The target is a DUF234 domain-containing protein from Gammaproteobacteria.

Target sequence: MEGHSLEALVGQLYEERSRLSVGDFPLSERILGYWDRANVEIDLVAINEDEQRIRFGSCKRNPEKLPGSVTALREGAERFLSLHTRFVTWQQEHVAIAPSIPKHVREALRDKGVIAQSLTDLVEGL

Starting minibinder sequence: MAEELVRLFEEKGGESAKRRLLKAIVAFFLHRDDPEKSREIFEAATKGMPPEAVELFEKFLREN

Predicted structure:
């Protein structure tokens, strides 16, 4: 089963980007992967303490599934926040990630207020 | 696991090997249906790496 390798790669890319001061999310901490207690699945939780920012990410191998994943991502994020209430006042961001993301999918995500990042985007500048 | 693989490449080949590995894994996800590119990606990423690192990367690719 391929379910966790993309998420793990994305987590490593976020860490490397932060270490090199590349990209848009300086990382204080990340929680990678699977939230099993309430059957919540969030592929990435990125945390920046200094800026009080938290970013919730969903990863899909097929980018056409990203717009349909937004509702579940937001619901998972809300459940996470209900259990970790110190983040409720922080800047909350949502990101959808796939190996490549076609223009029509990027536009659909933008219309939903969700950041789009391809793996090509994530390796830029490394 | 990707974390273990990244740590091993960094240990054996430094930040350069780690970054090459990360780019190789990205390329693998982008080109998974292309066996010739997969072979090229593997060879480039493992150049100069010891057998244990090569073996772990092979395992990663087989399982993903």

All structures and binding effects described here were predicted by computation, and none was measured.

The first variant changed the binder's Glu3 to Asp, Val26 to Ala and Leu30 to Ile. Predicted binding was stronger, and all three substitutions were carried forward. Asp3 hydrogen-bonded to the target's Gln12, which glutamate had only grazed. Ala26 gave up the target's Val123 but kept Leu119, while Ile30 added Leu119 to its contact with Pro99. Positions 26 and 30 lie one helical turn apart and may have fitted this hydrophobic patch better as a pair, though no substitution was tested alone.

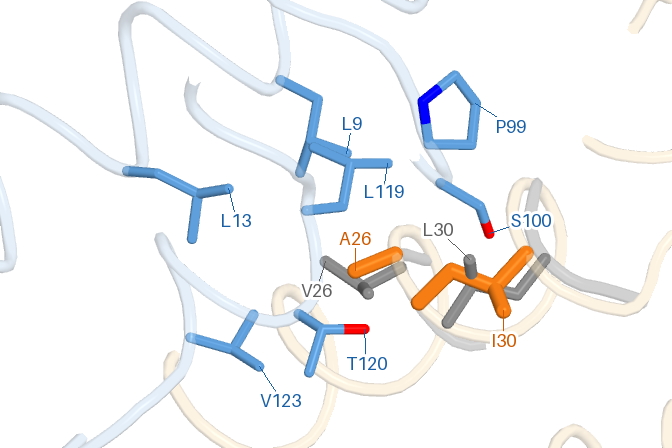
Val26 to Ala and Leu30 to Ile near the target's Pro99, Leu119 and Val123, with old side chains in gray, new ones in orange and target residues in blue. Throughout, dashed lines are the polar contacts of just the one model drawn; the description keeps to bonds found in a majority of the models.

Changing Asp3 to Ala, Lys23 to Gly and Phe29 to Ile had a strongly negative predicted effect, and no reliable binding arrangement emerged. Asp3 had bonded to the target's Gln12, Lys23 to the backbone of Leu126, and Phe29 had nestled among Ser5, Leu6, Leu9, Arg61, Pro99 and Leu119. Removing these supports together may have left too little to orient the binder.

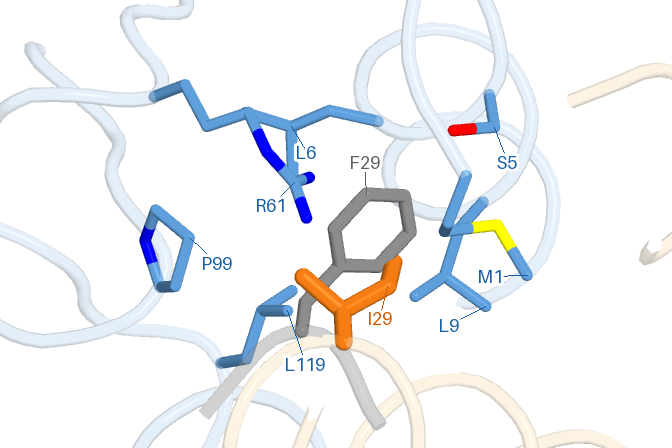
Phe29 to Ile, with the target's Ser5, Leu6, Leu9, Arg61, Pro99 and Leu119.

Ala2 to Val, in the binder's first helix, was expected to enhance affinity and joined the best design so far. Alanine had only brushed the target's Ala8, whereas valine rested against both Ala8 and Ser5. Its two extra methyl groups probably filled space beside these small residues.

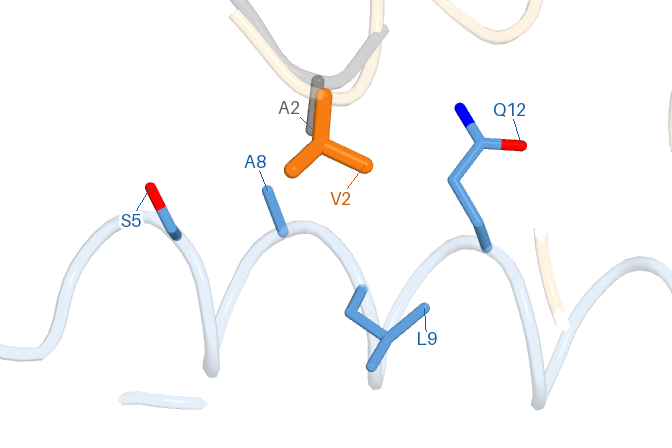
Ala2 to Val beside the target's Ser5 and Ala8.

With Leu22 to Ile, Phe29 to Met and Asn64 to Gln, predicted affinity was about the same, and the variant was not kept. Ile22 met the same target residues as leucine: Gln12, Leu13 and Glu16. Met29 retained all of phenylalanine's partners except Arg61, suggesting that a long, flexible hydrophobic chain can stand in for the ring. Gln64 still hydrogen-bonded to the target's Arg61 but no longer to Ser5.

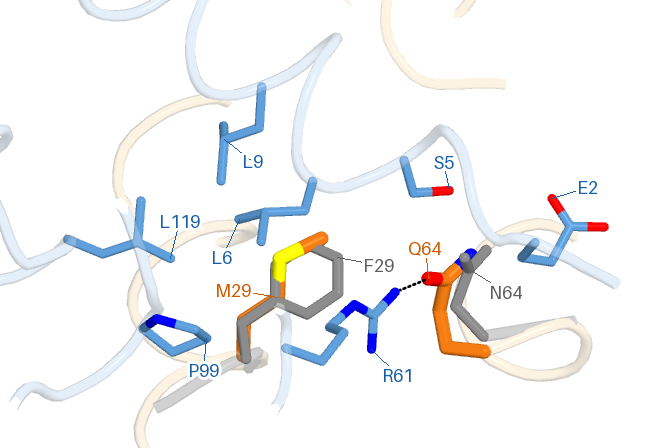
Phe29 to Met and Asn64 to Gln, with the target's Ser5, Leu6, Leu9, Arg61, Pro99 and Leu119.

The combination of Ala26 to Met, Phe60 to Ser and Asn64 to Thr was predicted to destabilize the complex greatly. Met26 reached the target's Val123, but the binder's Ile30 lost Leu119, perhaps crowded out by its larger neighbor. Thr64 made none of asparagine's hydrogen bonds to the target's Ser5 and Arg61. Position 60 was peripheral both before and after.

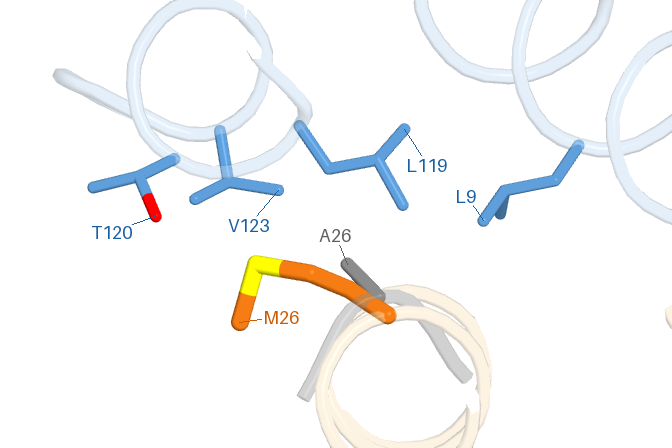
Ala26 to Met near the target's Leu119 and Val123.

Predicted binding was much weaker after changing the binder's Arg19 to Tyr, Ile25 to Arg and Phe60 to Met. Tyr19 touched the target's Leu20 but traded a salt bridge with Glu16 for a hydrogen bond. Arg25 bonded to the target's Gln12 while bringing a charge beside hydrophobic Leu9, and Met60 made no lasting contact. The binder's Val2 and Asp3 also lost their partners, so the cost may have extended to the first helix.

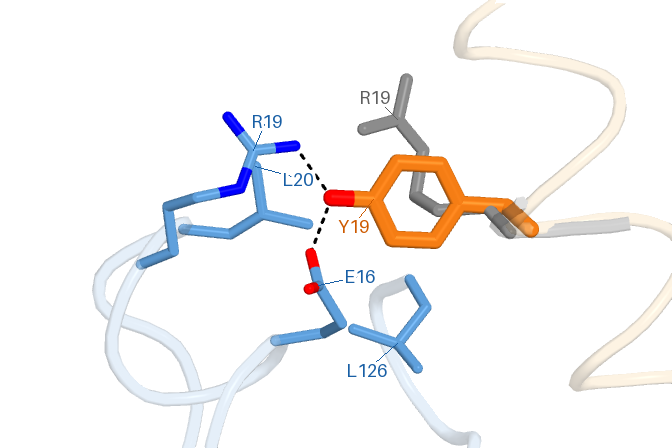
The binder's Arg19 to Tyr, with the target's Glu16, Arg19 and Leu20.

Glu15 to Asp, Ile25 to Thr and Ala26 to His together gave far lower predicted affinity. Asp15 formed a salt bridge with the target's Arg19, and Thr25 stayed against Leu9, though with a smaller, more polar side chain. His26 touched the target's Leu119, Thr120 and Val123 and hydrogen-bonded to Thr120, while the binder's Ile30 again lost Leu119. The new bonds may not have repaid the cost of wedging a polar ring into a hydrophobic patch.

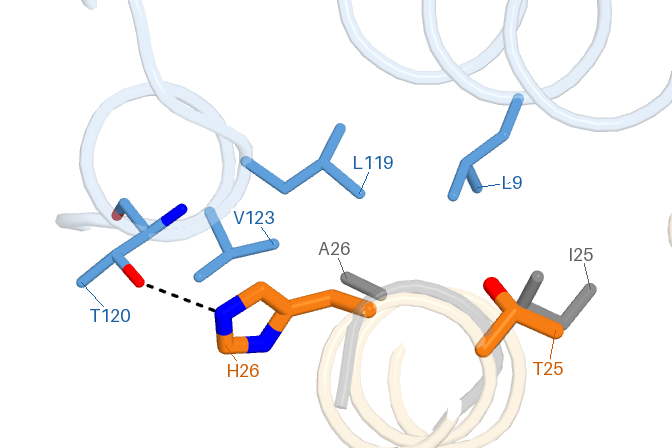
Ala26 to His and Ile25 to Thr, with the target's Leu9, Leu119, Thr120 and Val123.

A variant carrying Val6 to Leu, Arg32 to Glu and Phe60 to Trp was expected to reduce affinity. Leu6 kept valine's contact with the target's Gln12, Glu32 turned a like-charge encounter with Arg61 into a salt bridge, and Trp60 hydrogen-bonded to Ser5. The only contact lost was a backbone hydrogen bond between the binder's Asn64 and the target's Arg61, so the contacts offer little explanation.

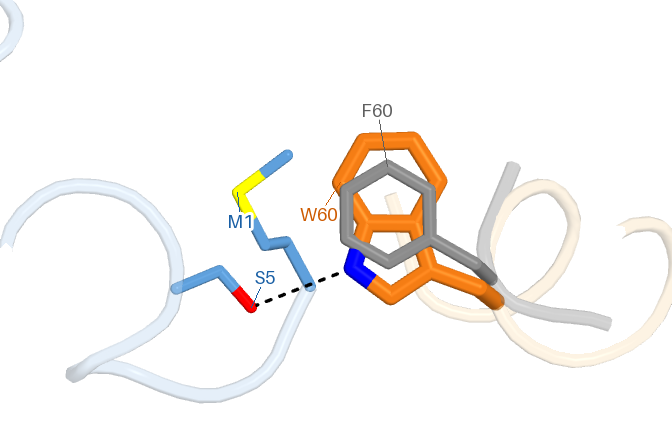
Phe60 to Trp beside the target's Met1 and Ser5.

Ile25 to Met, Phe28 to Ile and Glu63 to Ala were predicted to stabilize the complex, and all three entered the best design so far. Met25 lay against the target's Leu9, as isoleucine had, and position 28 remained out of steady contact. Ala63 just grazed the target's Glu2, while the binder's Asn64 lost some hydrogen bonding. The contacts do not account for the gain, although methionine may fit Leu9 better, or removing an acid near Glu2 may have eased repulsion.

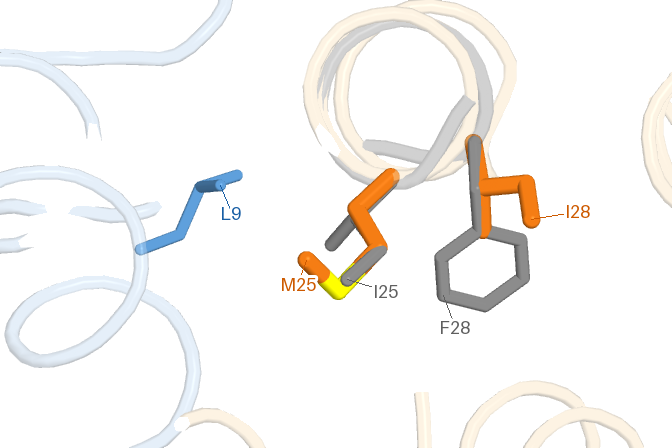
Ile25 to Met and Phe28 to Ile, with the target's Leu9.

On its own, Phe29 to Leu made predicted binding much weaker. Leucine kept the target's Leu6 and Leu119 and picked up Met1, but lost Ser5, Leu9, Arg61 and Pro99. The binder shifted, and its Val2 and Asp3 lost their contacts. Since methionine had been tolerated here in a combined variant, the site probably requires reach as well as hydrophobicity, which the shorter leucine and isoleucine lack.

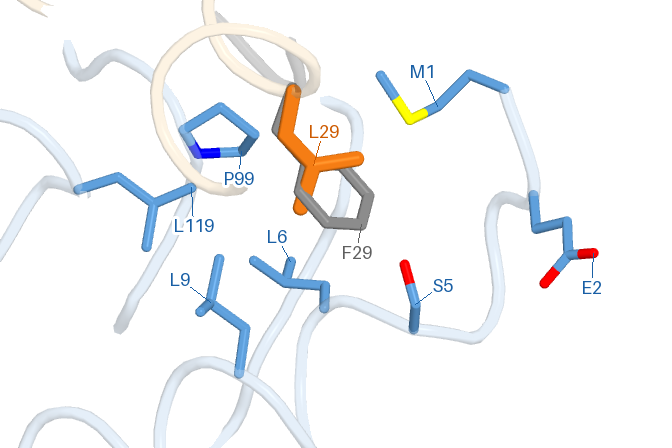
Phe29 to Leu among the target's Met1, Ser5, Leu6, Leu9, Pro99 and Leu119.

The binder's Glu15 to Gln left predicted affinity essentially unchanged and was not adopted. A hydrogen bond replaced the salt bridge to the target's Arg19, and the side chains still lay together. The negative charge therefore seemed dispensable.

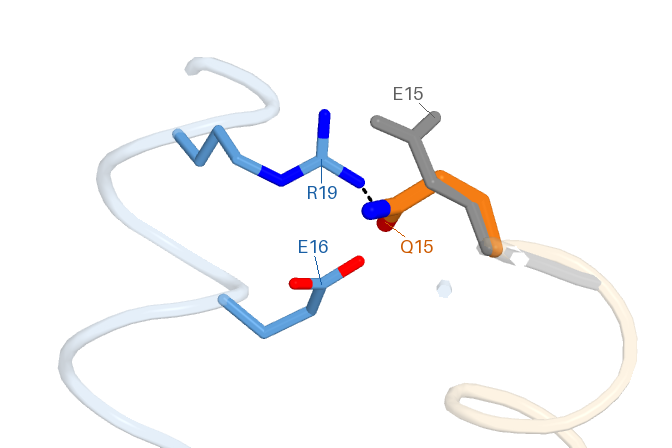
Glu15 to Gln near the target's Glu16 and Arg19.

For Glu15 to Pro, Arg32 to Ala and Lys47 to Ala, the predicted effect was neutral, so the best design so far stood. Pro15 lost the salt bridge and hardly reached the target's Arg19. Ala32 shed both the contact and the like-charge pairing with the target's Arg61, and position 47 had no steady partner either way. These positions may matter little, or small gains and losses may have cancelled.

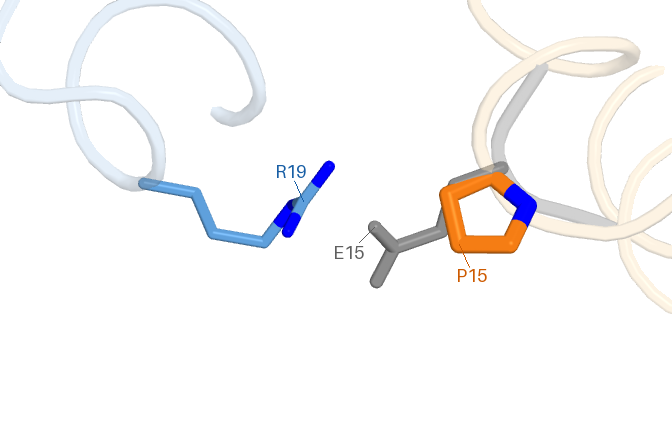
Glu15 to Pro beside the target's Arg19.

Substituting Lys18 to His, Ala26 to Ile and Ile30 to Val was expected to reduce affinity sharply. His18 lost lysine's salt bridge to the target's Glu16. Ile26 added the target's Leu13 and Val123, but the shorter Val30 no longer reached Leu119, and the binder's Leu22 and Lys23 lost their packing against Leu13 and Leu126, respectively. Bulk at position 26 may have propped the helix away, though the lost salt bridge could matter as well.

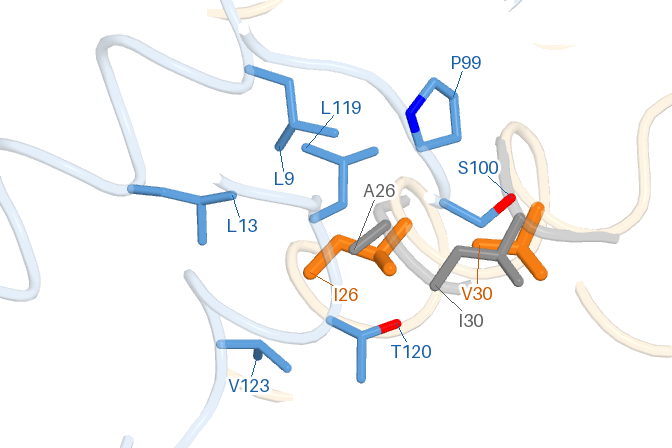
Ala26 to Ile and Ile30 to Val, with the target's Leu13, Pro99, Leu119 and Val123.

Predicted affinity was far lower with Glu15 to Asp, Ala26 to His and Asn64 to Phe. Asp15 preserved the salt bridge to the target's Arg19, while Phe64 leaned on Arg61 without asparagine's hydrogen bond. His26 again bonded to the target's Thr120, and the binder's Ile30 again lost Leu119. Position 15 had tolerated quite different residues, so histidine is the likelier common cause, although it was never tested apart from Asp15.

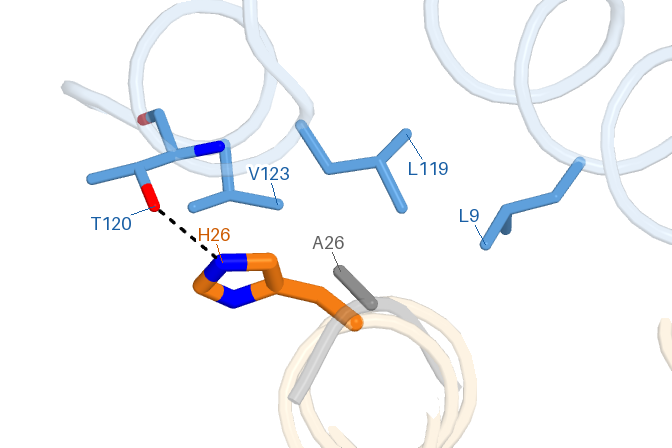
Ala26 to His near the target's Leu119, Thr120 and Val123.

Reverting Asp3 to Glu made no clear difference to predicted binding, and aspartate was retained. Glutamate lost the hydrogen bond to the target's Gln12, while the binder's Asn64 regained one to Ser5. This hints that the first variant's gain owed more to positions 26 and 30.

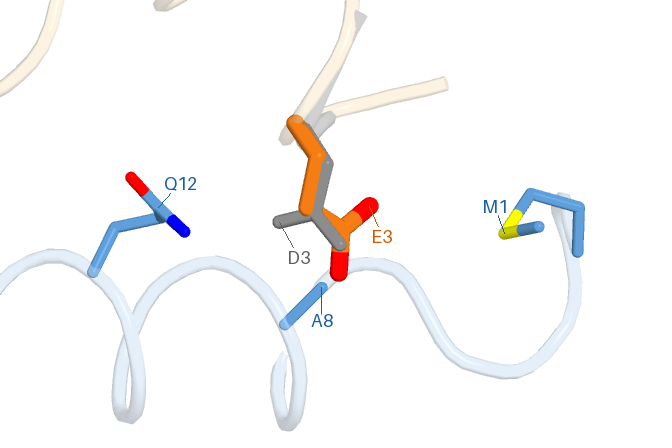
Asp3 to Glu near the target's Ala8 and Gln12.

Leu22 to Phe had a roughly neutral predicted effect and was set aside. The ring added the target's Leu9, Gln12 and Leu126 to leucine's partners, Leu13 and Glu16. Meanwhile the binder's Arg19, Lys23 and Ile30 each lost some packing, so phenylalanine seems to have gained contacts at its neighbors' expense.

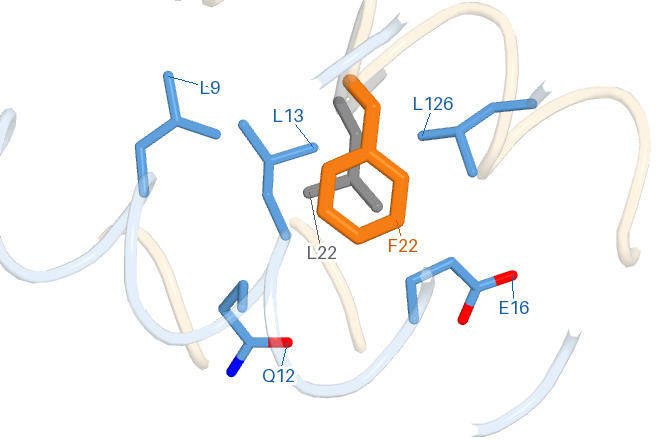
Leu22 to Phe among the target's Leu9, Gln12, Leu13, Glu16 and Leu126.

Asp3 to Tyr, Lys23 to Glu and Ala26 to Gly were predicted to destabilize the complex substantially. Tyr3 left the target's Gln12 for Arg30. Glu23 lost the hydrogen bond to the backbone of Leu126, the last residue of the target chain shown, where a terminal carboxylate could repel an acid. Gly26 scarcely met the target's Leu119, and glycine also tends to weaken helices. Any of these could have contributed.

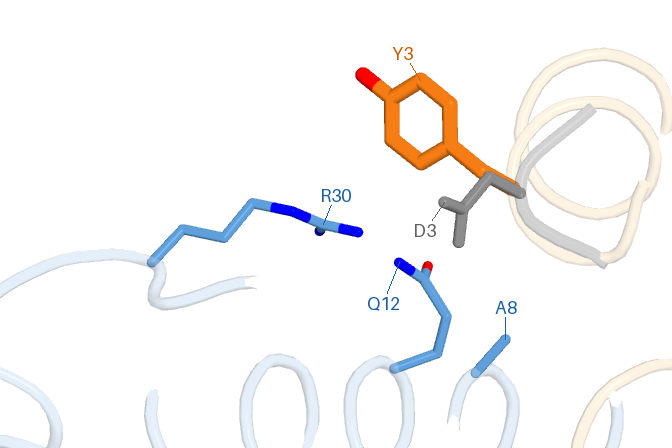
Asp3 to Tyr near the target's Ala8, Gln12 and Arg30.

The best design overall combined Ala2 to Val, Glu3 to Asp, Ile25 to Met, Val26 to Ala, Phe28 to Ile, Leu30 to Ile and Glu63 to Ala. Its predicted binding was far stronger than that of the starting design, and its interface was modelled with confidence.

Final sequence: MVDELVRLFEEKGGESAKRRLLKAMAAIFIHRDDPEKSREIFEAATKGMPPEAVELFEKFLRAN

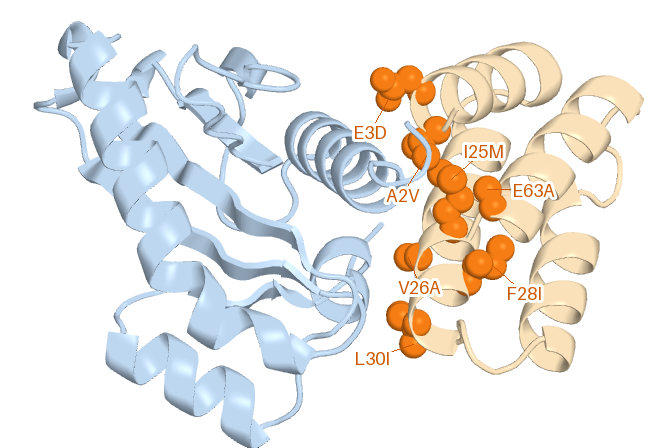
The final complex, with the target in pale blue, the binder in pale orange and the side chains that differ from the start as orange spheres.

The predictions favor a binder whose second helix fits closely along the target's hydrophobic surface of Leu6, Leu9, Leu13, Pro99 and Leu119. Binder position 29 is the clearest anchor and needs a far-reaching hydrophobic side chain: phenylalanine or possibly methionine, but not leucine. The favored arrangement around it has a small alanine at 26, isoleucine at 30 bridging the target's Pro99 and Leu119, methionine at 25 and a hydrophobic residue at 22. In the first helix, valine at 2 suits the target's Ser5 and Ala8.

The predictions also favor keeping the binder's Lys18 and Arg19 opposite the target's Glu16, and Lys23 beside Leu126, although these were only changed alongside other residues. Binder position 15 appears permissive, and either acid serves at 3. Changes to avoid, judging from combined variants, are glycine or bulky residues at 26 and polar or charged residues at 25. Added hydrogen bonds and salt bridges did not reliably raise predicted affinity, so a new contact is best judged together with what its neighbors lose.